# An antibody Fv at the helix and loop surface of a DUF721 protein

## The starting complex

The starting design was an antibody Fv whose heavy chain (HC) and light chain (LC) straddled a helical stretch and the following loop of a DUF721 domain-containing protein from Cryptobacteroides. All structures and binding outcomes described here were computational predictions, and none came from an assay.

Target sequence: MKMSKIIDRADAVQMDHLVKGFIREMQIAAGLDSQLVREAWDKASGAGAYTLGCSYRNGRLYVSISTSVQRSRLLLQKRSIMNEINRILSYDSLFTGKADGTPPVTDIIMK

Starting design: VH: EVQLQQSGTVLARPGTSVKMSCKASGYTFTRYQMHWVKQRPGQGLEWIGSINIGKGKINYKQKFKGKAKLTAVTSASTAYMEVNSLTNEDSAVYYCTRNDPSYGFDYWGQGTLVTVSA VL: DIQMTQTTSSLSASLGDRVTIGCRASQDIGFALNWYQQKPDGAVRLLIYYADALDSGVPSRFSGSGSGTHFSLTISNLEQEDIGTYFCHQFKNAPHTFGSGTKLEIK

Predicted complex (target, then binder):
């Protein structure tokens, strides 16, 4: 993964360009992290086919599950699924979230 | 097989600095974070901060920002902590510990005793 | 910061006893809690991760339970080698925080 490099030379004209480039790279990294979390959810839960929507923000994973039967089954497995998601993300070289020994996913909210 | 070997006891004067080491073996050094924990005599454990060697990120507990400095030398599989401006409150055993994302602090060094006396 | 409370600072028990050590978090930490043993010589080892999972090589007489804000470590059939101090550790949010420890002595 390639994080943005801060350019050694800085001047007033280049500063605005650098800030905009930095914001764009941060948006790409955040989007990649969300995609990696969705892929980890699919692998850990085996419920990709039942997942209508998936979003990740502020450590919370929001999933929309197609049937109440599947949602109830997945809720019983919530702890093990969350542990597996965090394990998958910890070994992923592209995942940029949390680097201080705390888990990236702290809750799964199933709708 | 995983081992964290820490440097030996330090006797130091107030106002000086100490730099201690934690040499890792038995695993791929860059795949794990190294954390540092302080224990004053007869007291509990206090997290100082972490260095994520592979991602190049360092985190400190707020009270240790500017007080402790975490570094690592990858070619030597060694993490370091420097504590500056020593006072009696810095007299403690300092542990390095590896963070595994699945298991937490799964291996600990033996501790480095730092004694600060006038 | 999340405060971790171990109200029992020391505990004295006999060989073969069952002992339970409590730990309380100041806010919901889910299952993000580990238990560590510190031997009298200062050596520290992981016992329990994610509240109730036993680390490799740890005797099955150790067990953990709880979630949210209340957690416990149980040692059944107490042995001489279990002497030491037991710490809980929350890792839900930085800064990482520990309980003050519970010292276990064998009488």
């Amino acid at each position: 993964m390639k994080m943005s490099k801060i350019i050694d030379r800085a001047d007033a004209v280049q500063m605005d360009h650098l800030v905009k480039g930095f914001i764009r790279e941060m948006q790409i990294a955040a989007g990649l992290d969300s995609q990696l979390v969705r892929e980890a959810w699919d692998k850990a839960s085996g419920a990709g086919a039942y997942t209508l929507g998936c979003s990740y923000r502020n450590g919370r994973l929001y999933v929309s599950i197609s049937t109440s039967v599947q949602r109830s089954r997945l809720l019983l497995q919530k702890r093990s699924i969350m542990n597996e998601i965090n394990r998958i993300l910890s070994y992923d070289s592209l995942f940029t979230g949390k680097a201080d020994g705390t888990p990236p996913v702290t809750d799964i909210i199933m709708k | 097989e995983v081992q964290l070997q820490q440097s030996g006891t330090v006797l130091a004067r107030p106002g000086t600095s100490v730099k201690m080491s934690c040499k890792a073996s038995g695993y791929t050094f860059t795949r794990y974070q190294m954390h540092w924990v302080k224990q004053r005599p007869g007291q509990g454990l206090e997290w100082i901060g972490s260095i994520n060697i592979g991602k190049g990120k360092i985190n400190y507990k707020q009270k240790f920002k500017g007080k402790a400095k975490l570094t690592a030398v990858t070619s030597a599989s060694t993490a370091y902590m420097e504590v500056n401006s020593l006072t009696n409150e810095d007299s403690a055993v300092y542990y390095c510990t590896r963070n595994d994302p699945s298991y937490g602090f799964d291996y600990w060094g033996q501790g480095t005793l730092v004694t600060v006396s006038a | 910061d999340i405060q971790m409370t171990q109200t029992t600072s020391s505990l004295s028990a006999s060989l073969g006893d069952r002992v339970t050590i409590g730990c309380r978090a100041s806010q919901d930490i889910g299952f993000a809690l580990n238990w560590y043993q510190q031997k009298p010589d200062g050596a520290v080892r992981l016992l329990i991760y994610y509240a109730d999972a036993l680390d490799s090589g740890v005797p099955s007489r150790f067990s953990g339970s709880g979630s949210g804000t209340h957690f416990s470590l149980t040692i059944s059939n107490l042995e001489q080698e279990d002497i030491g101090t037991y710490f809980c550790h929350q890792f839900k949010n930085a800064p990482h925080t520990f309980g003050s420890g519970t010292k276990l002595e064998i009488k």

Numbering runs sequentially along each chain. Antibody residues carry HC or LC, and unprefixed residues belong to the target.

On the helical side, LC D52 formed a salt bridge with R79, LC F31 lay against the same arginine, and LC Y50 made a backbone hydrogen bond with it while resting on N83. HC P101 covered S90, and HC R31 leaned on Y91.

The loop was held largely through its backbone, with hydrogen bonds from HC K55 to F95, HC N59 to A99, LC H96 to D100 and HC Q33 to G101. HC N52 and HC K57 flanked A99, and LC K92 met T106. Each new design was built on the best one so far, called the parent, and compared with it.

## The target loop and its borders

Predicted affinity for HC Q33P/LC N93S showed a steep decline from the parent. The complex could not be modelled with confidence, so its contacts were unknown. Proline cannot reproduce the hydrogen bond from HC Q33 to the G101 backbone and may also distort its own strand. It seemed a likelier cause than the loss of LC N93, which had only grazed K98 and T102, but the two were not separated. Neither was kept.

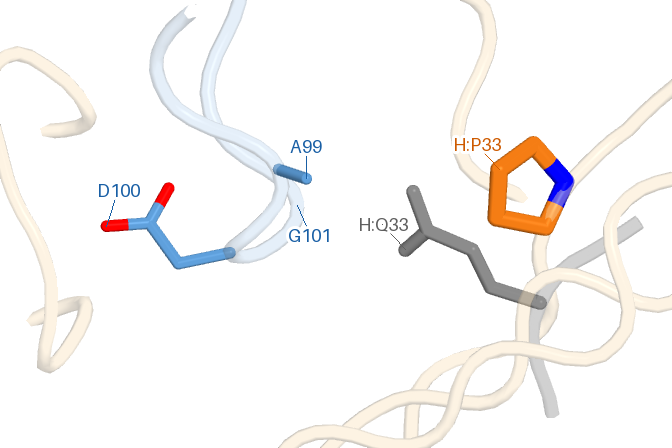
HC Q33P beside target A99, D100 and G101, with the old side chain in gray, the new one in orange and target residues in blue. The close-ups each come from a single predicted structure, whose polar contacts are dashed; the discussion ignores those that don't recur across predictions.

With the parent as the baseline, LC A32F greatly raised predicted affinity. The alanine had made no consistent contact, whereas the phenylalanine reached M82, P103 and T106. Methionine, proline and the threonine methyl group offer a nonpolar surface well suited to an aromatic ring, and covering it probably accounted for the gain. HC K55 also acquired a hydrogen bond to the L89 backbone. This design became the parent.

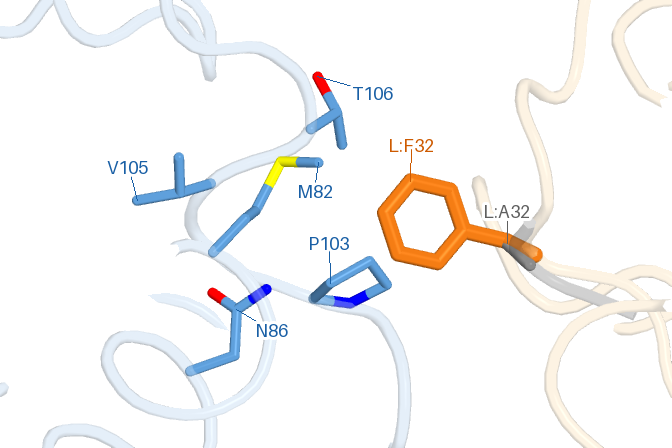
LC A32F among target M82, N86, P103, V105 and T106.

Computationally, the binder carrying HC S50A/HC N59R bound less favorably than the parent. HC S50 had brushed A99 and D100, and the alanine brushed only A99. The arginine extended the contact of HC N59 from D100 to A99, and LC A94 settled against D100. No salt bridge to D100 appeared, so the added charge may have gone uncompensated, although the lost serine hydroxyl could also have mattered. The pair was dropped.

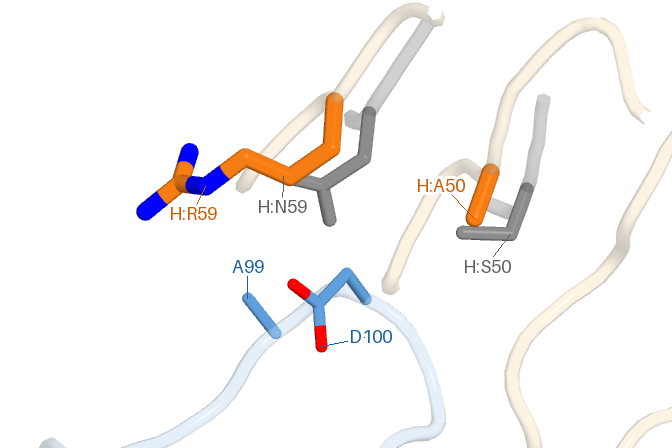
HC N59R and HC S50A near target A99 and D100.

## R79 and the light chain

LC D52E/LC F91M brought a large decline in predicted affinity. The glutamate preserved the salt bridge to R79 and also lay along that side chain. The methionine pressed on P103, where LC F91 had only skimmed G101, T102 and P103. Elsewhere, LC A94 met D100 and HC K55 lost its bond to L89. These contacts did not explain so large a fall. Removing a ring that supported the antibody's own loops was one possibility, and neither substitution was retained.

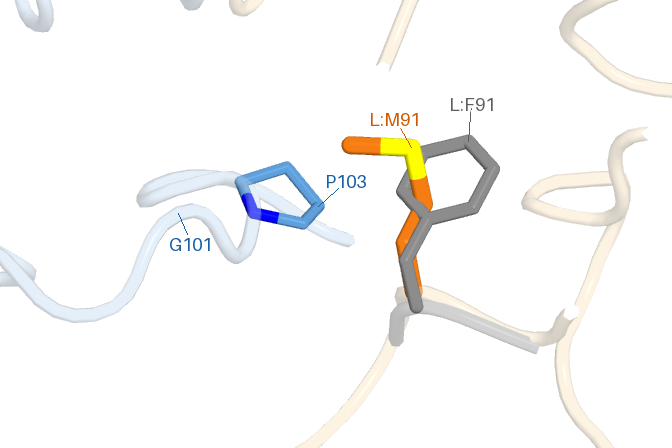
LC F91M beside target G101 and P103.

Relative to the parent, LC D52T/LC N93W lowered predicted affinity. The threonine replaced the salt bridge to R79 with a hydrogen bond, while the tryptophan remained at the margin, just reaching T102. A neutral hydroxyl is generally a weaker partner for arginine than a carboxylate, which made the lost charge a plausible but unisolated cause. The parent stood.

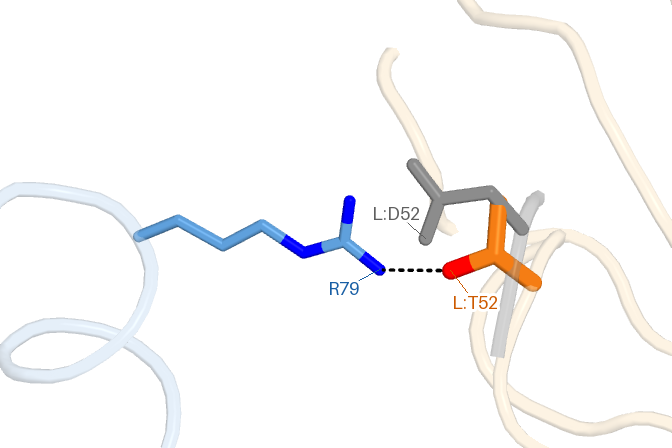
LC D52T facing target R79.

## The loop from K98 to T102

In the calculations, the HC N99G design bound unfavorably compared with the parent. The asparagine had made only glancing contact with G101, and the glycine made no lasting contact. Nearby, HC P101 lost its contact with Y91. Glycine adds backbone freedom, so the asparagine may have served mainly to hold CDR-H3 in shape. It was left in place.

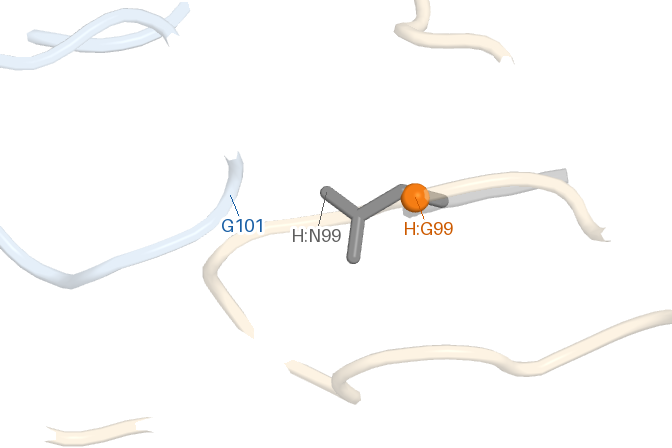
HC N99G near target G101.

Predicted affinity for LC N93D showed no real departure from the parent. The aspartate turned a slight contact with K98 and T102 into a salt bridge with K98. Ion pairs at the edge of an interface often gain little over hydration of the separate charges, which may have been the case here. The substitution was not carried forward.

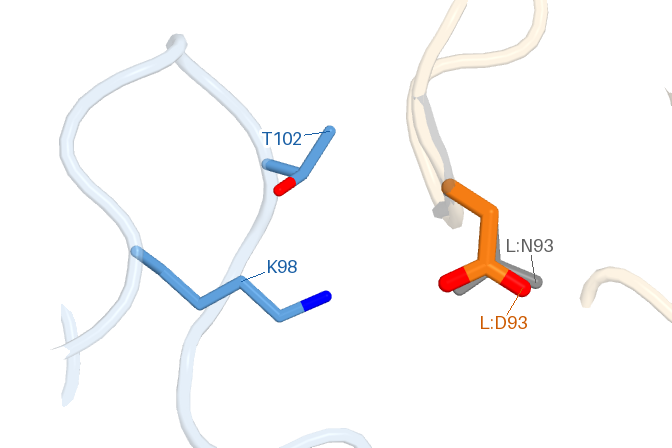
LC N93D with target K98 and T102.

Against the same baseline, HC Q33Y/LC Y50V reduced predicted affinity. The new tyrosine spread over K98, A99 and G101 and hydrogen-bonded to the backbone of K98 instead of G101. The valine kept the backbone bond with R79 but no longer reached N83.

The surrounding interface shifted as well. HC S50 bonded to the A99 backbone, HC N59 moved against A99, HC K55 traded its backbone partners L89 and F95 for S93, and HC P101 left S90. The new contacts apparently did not repay the disturbance, though neither substitution could be blamed alone. Both were discarded.

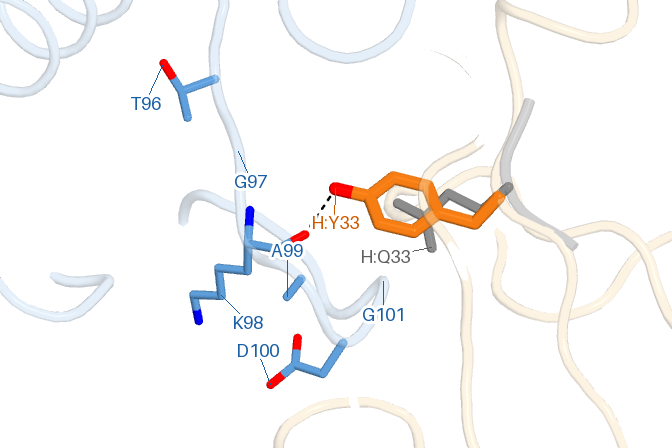
HC Q33Y beside the target loop from T96 to G101, with the old binder laid onto the new pose.

## The surface around M82 and N83

The binder carrying LC F32W/LC K92N was computed to bind comparably to the parent. Tryptophan covered M82, P103 and T106 just as phenylalanine had, while the asparagine exchanged the lysine's firm contact with T106 for light ones with T102, P103 and T106. The site evidently had room for a larger ring, but the pair offered no net benefit and was not adopted.

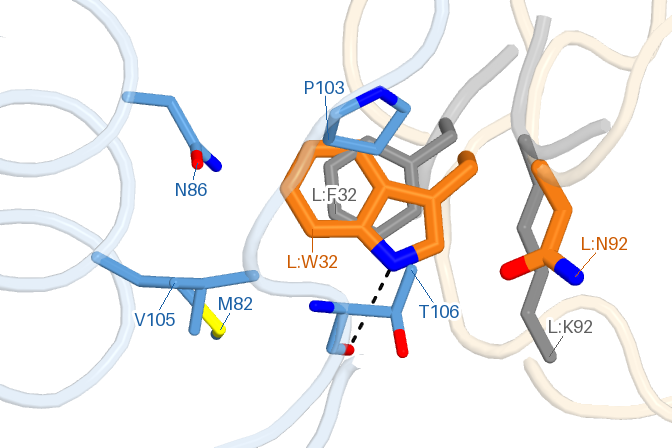
LC F32W and LC K92N with target M82, N86, P103, V105 and T106.

For LC A53F, the prediction was a decline in affinity. The alanine had grazed R79, and the ring did little more than graze R79 and N83. HC D100 gained a hydrogen bond to Y91, but HC R31 lost its contact with that tyrosine and HC K55 its bond to L89. The ring may have nudged the pose without finding a surface to cover. It was not kept.

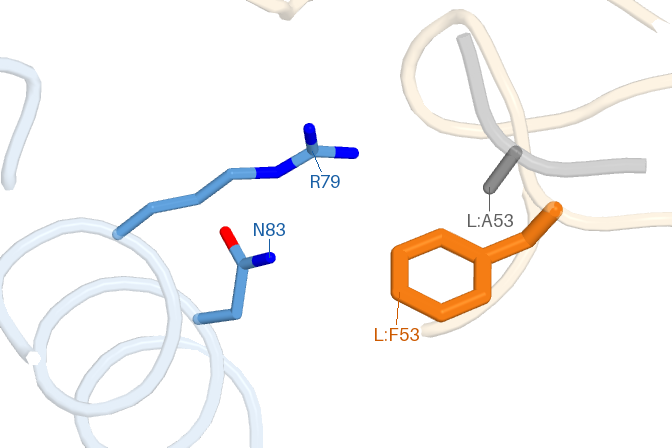
LC A53F near target R79 and N83.

LC A53K kept predicted affinity at the parent's level. The lysine placed a positive charge near R79 with no evident penalty, perhaps because a flexible chain can turn its tip toward water. The HC D100 bond to Y91 again appeared and the HC K55 bond to L89 again vanished, so that exchange alone was unlikely to explain the phenylalanine result. The parent retained its alanine.

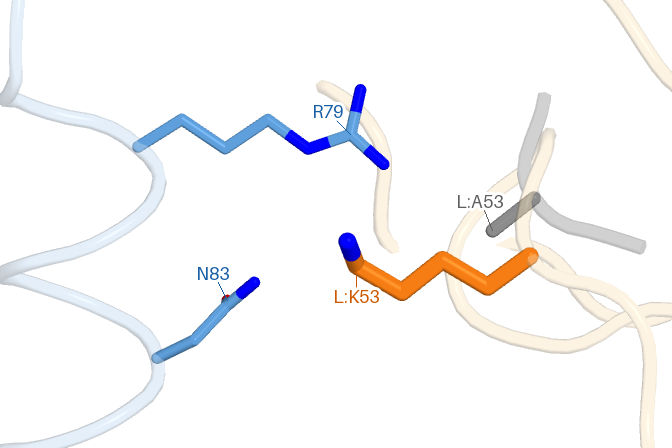
LC A53K near target R79 and N83.

Computationally, HC G54L/LC F31Y bound more favorably than the parent. The leucine reached Y91 and S93, where glycine had made no steady contact. The tyrosine preserved the ring's contacts with R79 and M82 and added both packing and a hydrogen bond at N83, whose amide suits a hydroxyl partner. HC K55 came to lie against S90 and A99, while LC F32 drew away from M82. Either substitution could have contributed, and both passed into the new parent.

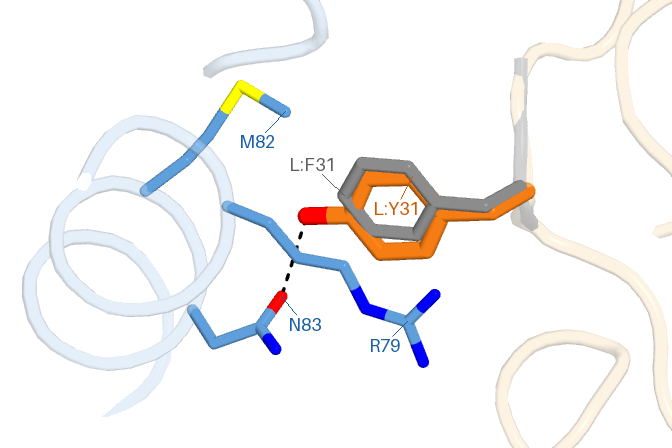
LC F31Y with target R79, M82 and N83.

Predicted affinity for LC Y31W/LC F32H declined from that new parent. The tryptophan stayed on R79 and M82 but gave up N83, including the hydrogen bond. The smaller, more polar histidine held P103 but lost T106. HC P101 gained contact with R87, which apparently did not compensate. Either loss could have been responsible, and the pair was set aside.

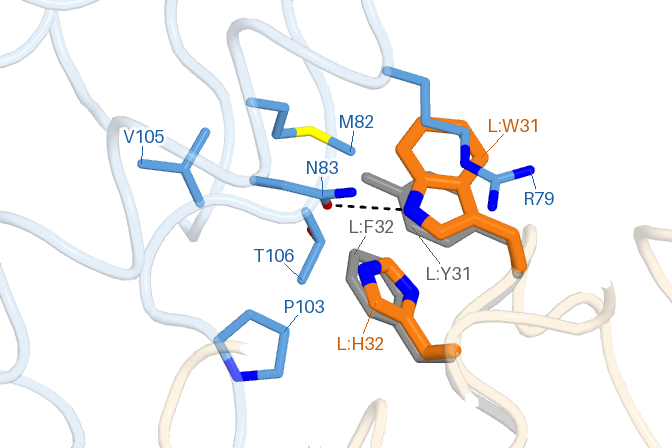
LC Y31W and LC F32H with target R79, M82, N83, P103, V105 and T106.

## The perimeter of the site

With the parent as the reference, LC N93F left predicted affinity essentially unchanged. The asparagine had skimmed K98 and T102, and the ring skimmed only T102. Together with the aspartate result, this suggested an exposed position with little preference for charge or bulk. The substitution was not taken up.

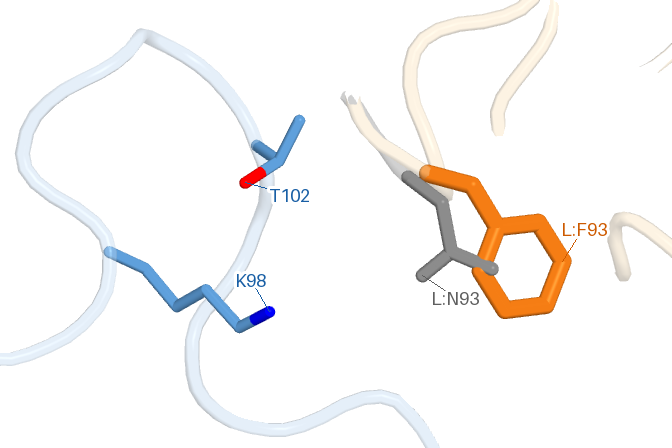
LC N93F near target K98 and T102.

As modelled, the HC N59F design bound about as well as the parent. Like the earlier arginine, the ring contacted A99 as well as D100. Any benefit from covering the alanine may have been offset by shielding the aspartate from water. The asparagine stayed.

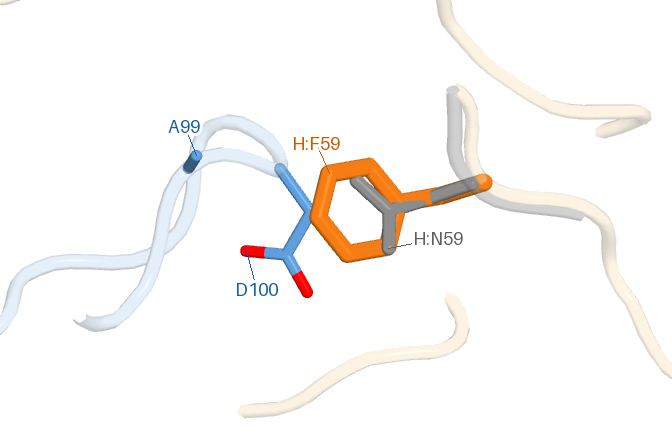
HC N59F beside target A99 and D100.

HC L54S/LC Y50R produced no clear change in predicted affinity. The serine gave up the leucine's contacts with Y91 and S93. The arginine preserved both the backbone bond with R79 and the packing against N83, and added a hydrogen bond to N83. A loss and a gain may have cancelled, or both may have been small. Neither substitution was carried forward.

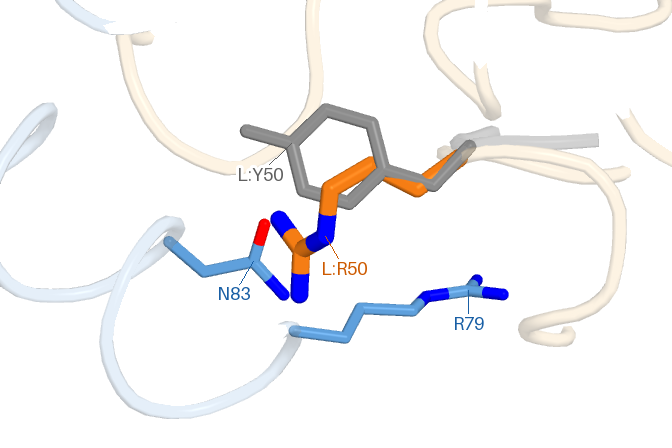
LC Y50R with target R79 and N83.

HC Y32L held predicted affinity at baseline. The leucine sat more closely against Y91 than the tyrosine had. Since HC R31, HC L54 and HC P101 already bordered Y91, further contact may have had little to add. The parent was unchanged.

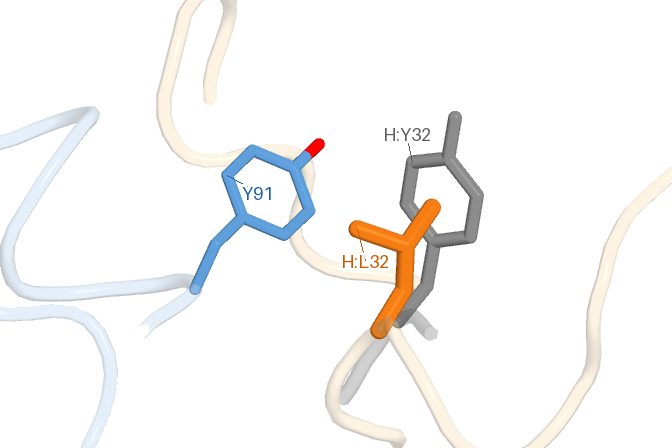
HC Y32L beside target Y91.

## The resulting complex

The best design overall carried HC G54L/LC F31Y/LC A32F. It was predicted to bind far better than the starting design, and its interface was modelled with confidence.

Final design: VH: EVQLQQSGTVLARPGTSVKMSCKASGYTFTRYQMHWVKQRPGQGLEWIGSINILKGKINYKQKFKGKAKLTAVTSASTAYMEVNSLTNEDSAVYYCTRNDPSYGFDYWGQGTLVTVSA VL: DIQMTQTTSSLSASLGDRVTIGCRASQDIGYFLNWYQQKPDGAVRLLIYYADALDSGVPSRFSGSGSGTHFSLTISNLEQEDIGTYFCHQFKNAPHTFGSGTKLEIK

LC Y31 and LC F32 together spanned the surface from R79 and N83 to P103 and T106, while HC L54 lay against Y91 and S93. HC K55 hydrogen-bonded to the backbone of L89, D92 and F95, and HC N52 to that of A99.

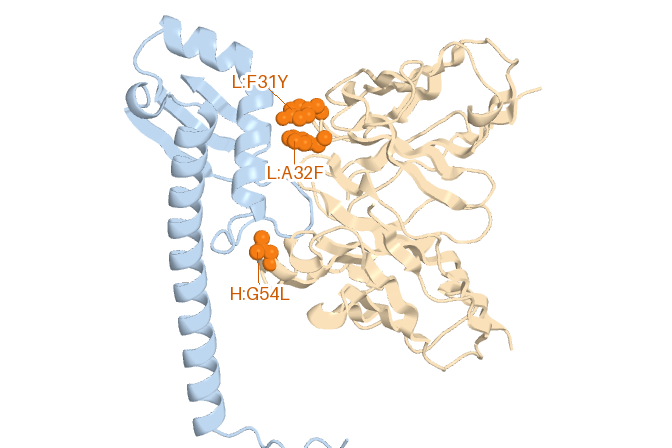
The whole final complex, with the target in pale blue, the binder in pale orange and the side chains that differ from the start as orange spheres.

## What the target favored

The predictions most clearly favored a large, nonpolar aromatic at LC 32, over P103 and T106 and near M82. Phenylalanine gave the only isolated gain, and tryptophan was tolerated in a paired design. They also favored tyrosine at LC 31, reaching N83, together with leucine at HC 54, against Y91, although their separate shares remained unknown.

The best-predicted designs kept aspartate at LC 52 opposite R79, a long side chain such as tyrosine or arginine at LC 50 against N83, and polar partners for the target backbone, notably HC Q33, HC K55 and LC H96. The evidence for these came from paired substitutions or from the modelled contacts alone.

The predictions disfavored glycine at HC 99 and phenylalanine at LC 53. They also counselled caution in replacing HC Q33, LC D52 or LC F91, each altered only in pairs that fared worse. Added charge or bulk at LC 93, and closer packing at HC 59 or HC 32, brought no predicted gain.